User: What surface does this 70-residue minibinder cover on its target, a DUF1284 domain-containing protein from Clostridia?

Target: MIKLRPHHIMCFQGYEGKGYSQSFVLNMNRIHKELNEKAGLKIKIVFSTDDVCKKCPNKLSENYCSSNEKVMNLDSKVIRYLRLEEKIYTYAELVDKLSLSINGKIMDDVCGKCEWYKTSKCRANILNLAKGKIEL

Starting binder: SFKAVRRELRRLYRASKKSKKGAKRFARRALRILDRIYKAGGKYTEKESKILRLAYVAARKLYRKYLKNQ

Expert: It covers three stretches of the target: a helix end and loop from Leu35 to Gly40, a helical face from Tyr91 to Leu100 that includes the acidic Asp96, and the C-terminal region with hydrophobic Leu129, Ile134 and Leu136. The binder's third helix makes most of the contacts, joined by the preceding loop and parts of the first two helices. All structures and outcomes here come from computation, and none has been measured in an experiment. Each round tests one replacement in the binder against the baseline, the best design so far.

User: What happens with lysine in place of Tyr44?

Expert: In the binder's loop, Tyr44 forms a backbone-to-backbone hydrogen bond with the target's Glu37 and rests against its Ala39. The replacement is predicted to be neutral, so the baseline stays. Lysine keeps both contacts, which suggests that neither requires an aromatic ring.

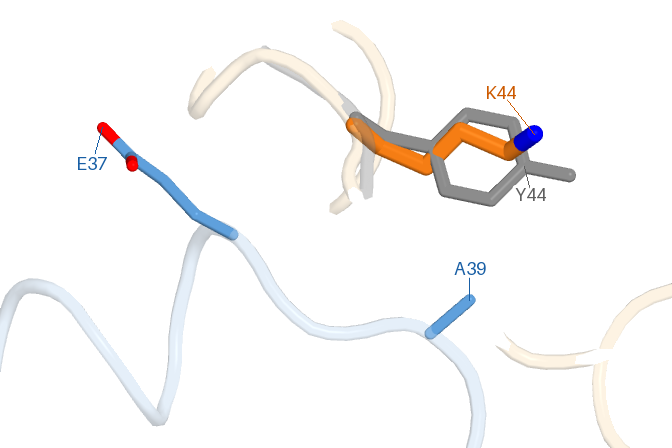
Lysine (orange) in place of Tyr44 (gray), with the target's Glu37 and Ala39 in blue. In every panel, a dashed line is a polar contact in that particular model; some don't hold up in repeat predictions, and the text doesn't count them.

User: And tyrosine in place of Arg64?

Expert: Arg64, on the third helix, forms a salt bridge with the target's Asp96 and lies against its Leu100. Predicted affinity falls sharply. The binder can no longer be placed on the target with confidence, so its new contacts are unknown. Losing the positive charge opposite the aspartate is a likely cause.

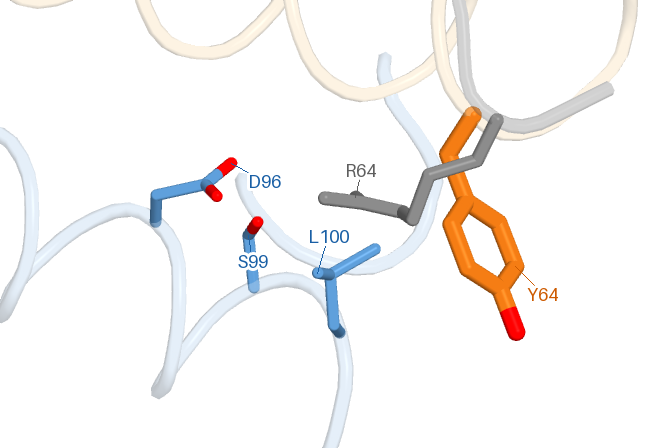
Tyrosine in place of Arg64, with the target's Asp96, Ser99 and Leu100.

User: What about tyrosine in place of Gly42?

Expert: This loop glycine is hydrogen-bonded, backbone to backbone, to the target's Ala39. The modelled interaction gets weaker. The bond survives and the ring adds no contact, so the contacts do not explain the drop. Perhaps the loop needs a backbone shape that glycine adopts more easily.

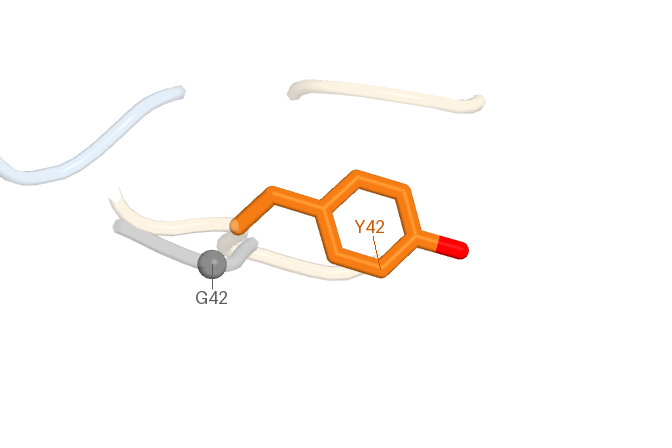
Tyrosine in place of Gly42, with no target residue near enough to be drawn.

User: How does leucine in place of Tyr13 fare?

Expert: Tyr13, on the first helix, touches the target's terminal Leu136. Computed binding is about the same, and tyrosine stays. Leucine keeps that contact, while the binder's Ile51 and Ala58 now meet the target's Leu136 and Ile134, respectively. Extra contacts need not make a better design.

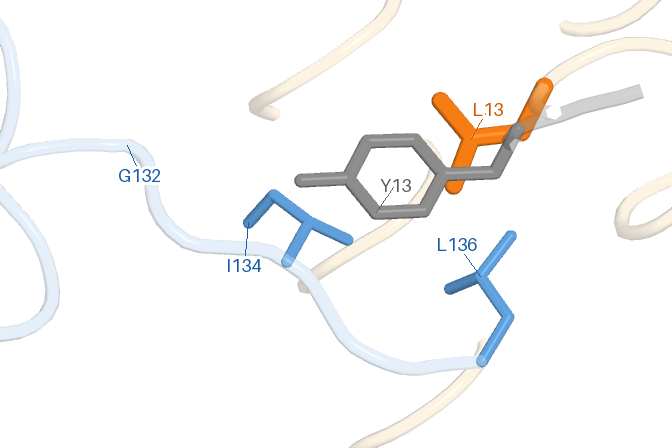
Leucine in place of Tyr13, with the target's Gly132, Ile134 and Leu136.

User: What does histidine in place of Tyr56 do?

Expert: Tyr56, on the third helix, lies across the target's Ala92 and Asp96. The replacement is predicted to impair binding severely. Histidine reaches only Ala92. The binder's neighbouring Val57 trades the target's Val95 and Asp96 for Ser99, and binder Ala58 picks up target Ile134. The larger tyrosine ring probably helps seat this helix against the target's.

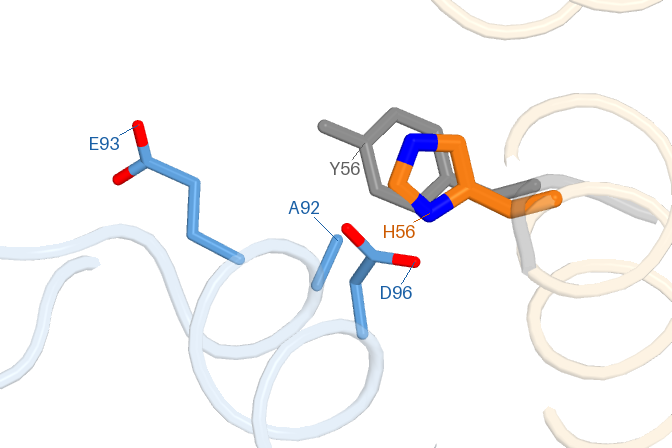
Histidine in place of Tyr56, with the target's Ala92, Glu93 and Asp96.

User: And methionine in place of Arg64?

Expert: The arginine pairs with the target's Asp96 and touches its Leu100. Computed binding goes down steeply, and no reliable arrangement of the complex emerges. Methionine is long and flexible but uncharged, so mimicking arginine's nonpolar stem appears insufficient.

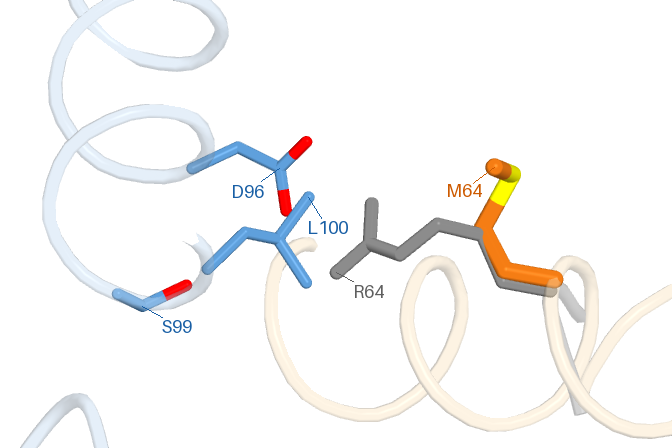
Methionine in place of Arg64, with the target's Asp96, Ser99 and Leu100.

User: What comes of isoleucine in place of Val57?

Expert: Val57, midway along the third helix, nestles against the target's Val95, Asp96 and Leu129. Predicted affinity hardly moves, so valine remains. Isoleucine keeps the first two contacts but not Leu129, and elsewhere the binder's Lys43 gains a salt bridge with the target's Glu37. The site seems to tolerate an extra carbon without rewarding it.

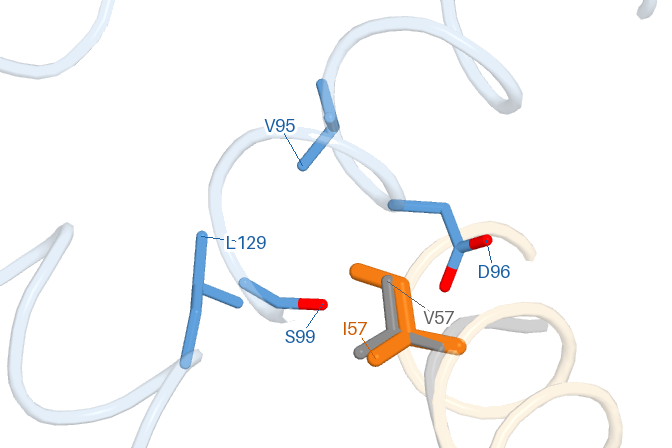
Isoleucine in place of Val57, with the target's Val95, Asp96, Ser99 and Leu129.

User: What about tryptophan in place of Arg64?

Expert: This again removes the side chain that meets the target's Asp96 and Leu100. The modelled interaction gets much weaker, and the binder's position becomes uncertain. Tyrosine, methionine and tryptophan all offer hydrophobic surface but cannot form a salt bridge, which points to charge as the missing feature.

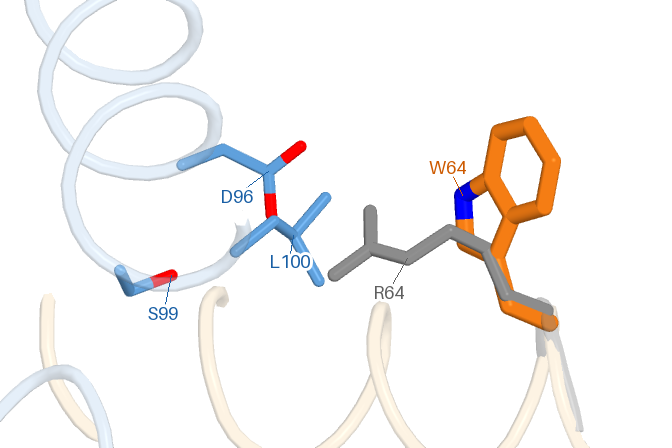
Tryptophan in place of Arg64, with the target's Asp96, Ser99 and Leu100.

User: And histidine in place of Tyr13?

Expert: The tyrosine leans on the target's Leu136. This replacement is predicted to be neutral and is not kept. Histidine holds the same contact, while the binder's Tyr56 reaches the target's Glu93 and binder Val57 reaches target Ile134. A smaller, more polar ring apparently suffices here.

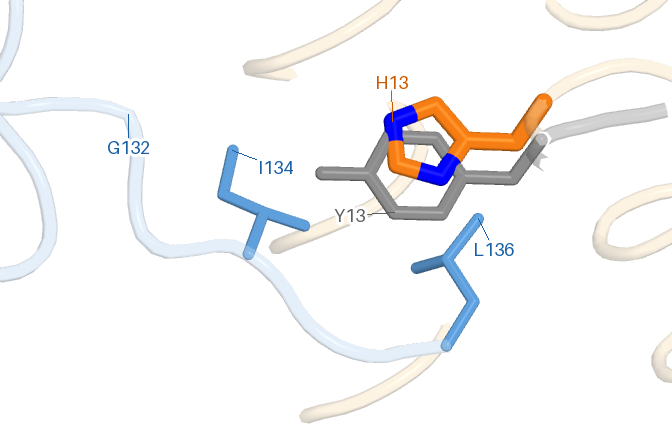
Histidine in place of Tyr13, with the target's Gly132, Ile134 and Leu136.

User: What happens with arginine in place of Lys61?

Expert: Lys61, on the third helix, only grazes the target's Ala130, Lys131 and Gly132. Predicted affinity rises, and Arg61 enters the baseline. Arginine hydrogen-bonds to the backbone of the target's Leu129 and Ala130. The binder's Phe26, Tyr56 and Ala58 also gain contacts with the target's Leu136, Glu93 and Ile134, respectively. Since the charge is unchanged, the benefit probably comes from arginine's longer reach and additional hydrogen-bond donors, which suit the exposed carbonyls at a helix end.

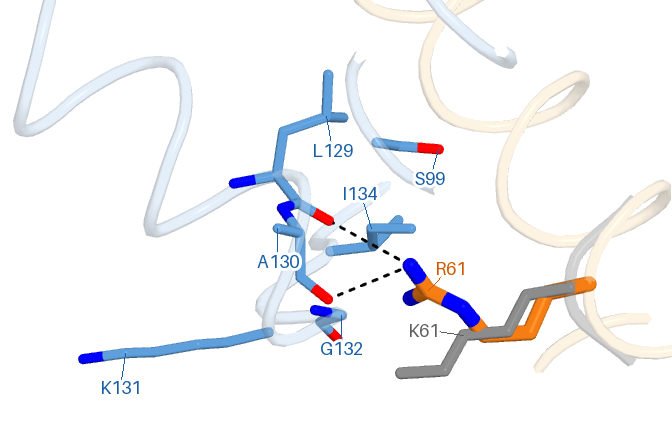
Arginine in place of Lys61, with target residues including Leu129, Ala130, Lys131 and Gly132.

User: How does histidine in place of Tyr44 compare with that baseline?

Expert: Tyr44 still bonds to the backbone of the target's Glu37 and touches its Ala39. The replacement is predicted to be deleterious. Histidine retains both contacts, while at the target's Ile134 the binder's Leu54 loses touch and its Tyr13 gains a hydrogen bond to the backbone. Lysine is tolerated here in the starting design, so losing tyrosine is an incomplete explanation, and the cause remains unclear.

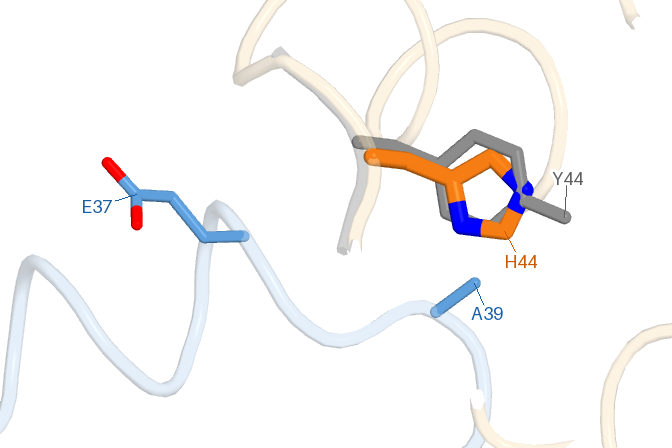
Histidine in place of Tyr44, with the target's Glu37 and Ala39.

User: What about serine in place of Glu46?

Expert: Glu46, near the start of the third helix, sits against the target's Asn36. Computed binding holds roughly level, leaving the baseline as it is. Serine scarcely reaches the target's Asn36 and Glu37, and the binder's Ser49 stops pressing against Asn36. That packing seems to contribute little.

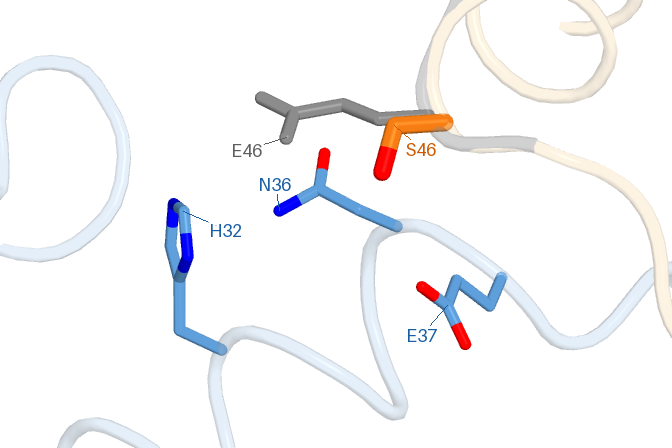
Serine in place of Glu46, with the target's His32, Asn36 and Glu37.

User: And tyrosine in place of Lys43?

Expert: In the baseline, this loop lysine just brushes the target's Glu37. The replacement is predicted to improve binding, and Tyr43 is carried forward with Arg61. Tyrosine lies against the target's Glu37 and Lys38, plausibly covering their nonpolar stems. The binder's Arg61 loses its bond to target Ala130, while binder Tyr13 bonds to the backbone of target Ile134. That bond also appears in the previous two rounds without a gain, so the new packing is the likelier reason.

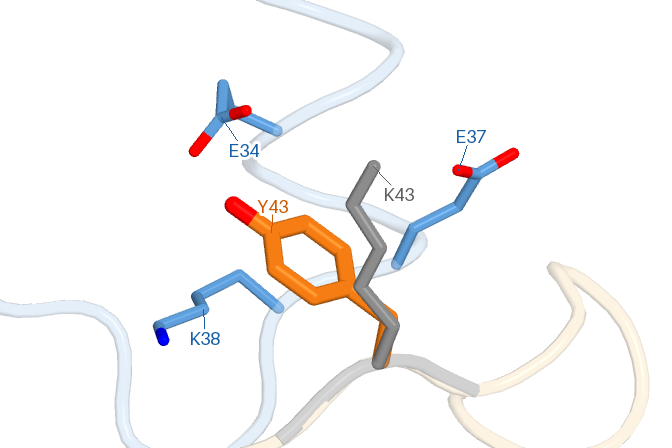
Tyrosine in place of Lys43, with the target's Glu34, Glu37 and Lys38.

User: What does arginine in place of Tyr43 do?

Expert: Tyr43 covers the target's Glu37 and Lys38. The modelled interaction is about as strong, so tyrosine stays. Arginine instead forms salt bridges with the target's Glu34 and Glu37, and the binder's Tyr13 loses its packing against target Ile134. Charge pairing appears to compensate for the lost ring.

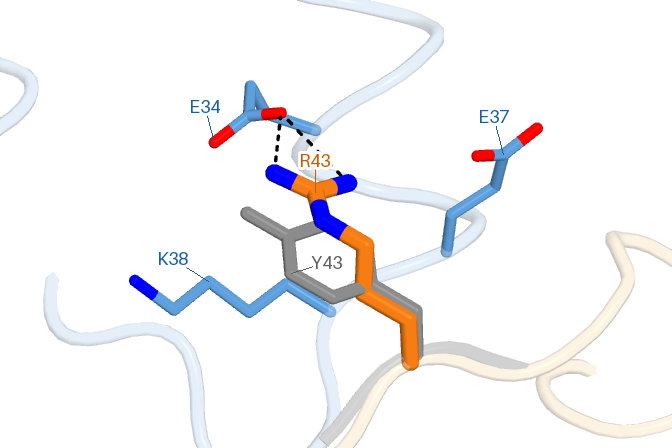
Arginine in place of Tyr43, with the target's Glu34, Glu37 and Lys38.

User: How about glutamine in place of Glu46?

Expert: The glutamate contacts the target's Asn36. Predicted affinity is essentially unchanged, and so the baseline stands. Glutamine touches both Asn36 and Glu37 of the target. Together with the serine round, this suggests that the negative charge is dispensable.

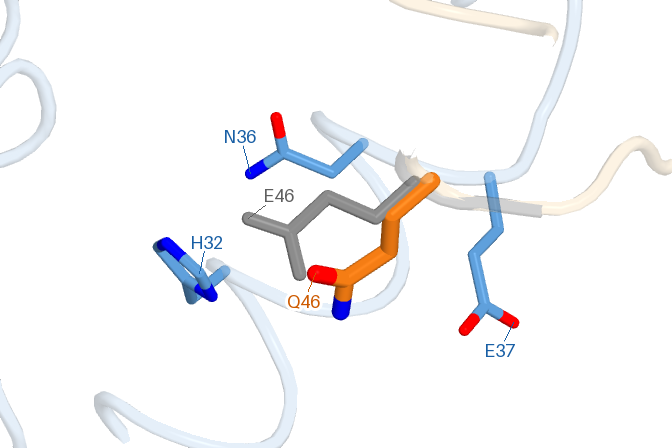
Glutamine in place of Glu46, with the target's His32, Asn36 and Glu37.

User: And methionine in place of Tyr13?

Expert: Tyr13 now touches the target's Ile134 and Leu136 and hydrogen-bonds to the Ile134 backbone. The replacement is predicted to be neutral and is not adopted. Methionine touches both residues without the bond. At target Leu136, the binder's Ile51 gains contact as its Phe26 loses it, and binder Arg61 meets target Gly132 and bonds to its backbone. Several side chains seem able to cover this tail.

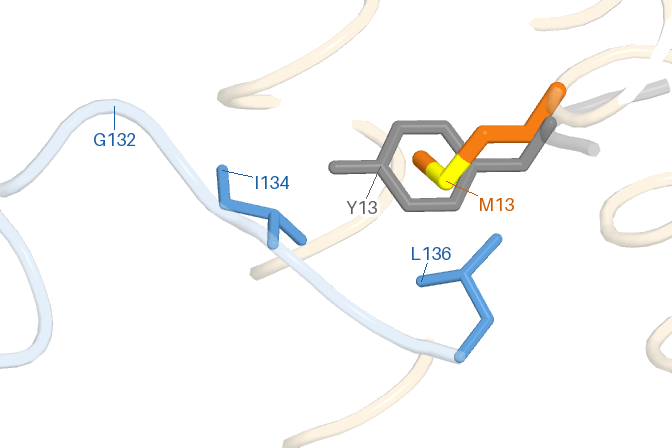
Methionine in place of Tyr13, with the target's Gly132, Ile134 and Leu136.

User: What happens with arginine in place of Ser49?

Expert: Ser49, on the third helix, hydrogen-bonds to the backbone of the target's Asn36. Computed binding goes down by a large margin. The complex is too uncertain for contacts to be read, but a long, charged side chain probably cannot fit where serine approaches the target so closely.

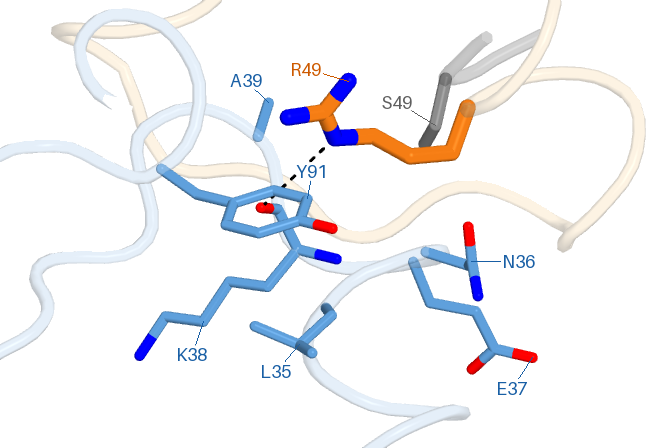
Arginine in place of Ser49, with the target's Leu35 through Ala39 and Tyr91.

User: And threonine in place of Ser49?

Expert: Serine's contact is again that bond to the target's Asn36 backbone. Predicted affinity stays about level, and serine is retained. Threonine preserves the bond and adds packing against Asn36. The binder's Arg53 also touches target Val95, and binder Arg61 regains its bond to target Ala130. A small side chain with a hydroxyl seems to suit this spot.

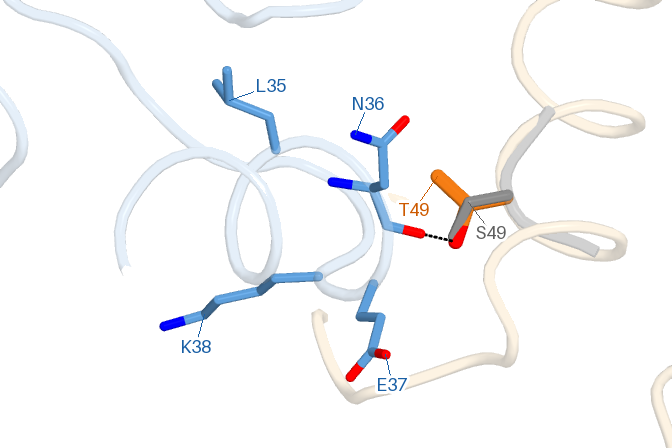
Threonine in place of Ser49, with the target's Leu35, Asn36, Glu37 and Lys38.

User: Which design comes out best overall?

Expert: The one with arginine in place of Lys61 and tyrosine in place of Lys43. It is predicted to bind better than the starting design, and its interface is modelled with confidence.

Final binder: SFKAVRRELRRLYRASKKSKKGAKRFARRALRILDRIYKAGGYYTEKESKILRLAYVAARRLYRKYLKNQ

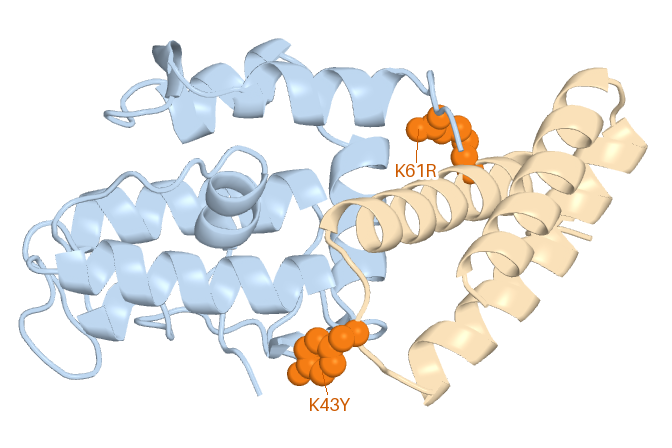
The final complex, with the target pale blue, the binder pale orange and the binder's Tyr43 and Arg61 side chains as orange spheres.

User: What does this target want from a binder?

Expert: The predictions favor a helix anchored around the target's Asp96, with arginine at binder position 64 for a salt bridge, tyrosine at 56 for broad packing, and valine or isoleucine at 57. The binder's Arg10, Tyr38, Arg53 and Arg60 also make contacts, though no round tests them.

On either side of that anchor, they favor arginine at binder position 61 to reach the target's backbone, tyrosine or arginine at 43 to engage the area around the target's Glu37, and serine or threonine at 49. Binder positions 13 and 46 tolerate every replacement tried.

They argue against uncharged hydrophobic or aromatic side chains at binder position 64, histidine at 56 and bulky arginine at 49, and, less strongly, against tyrosine at 42 and histidine at 44.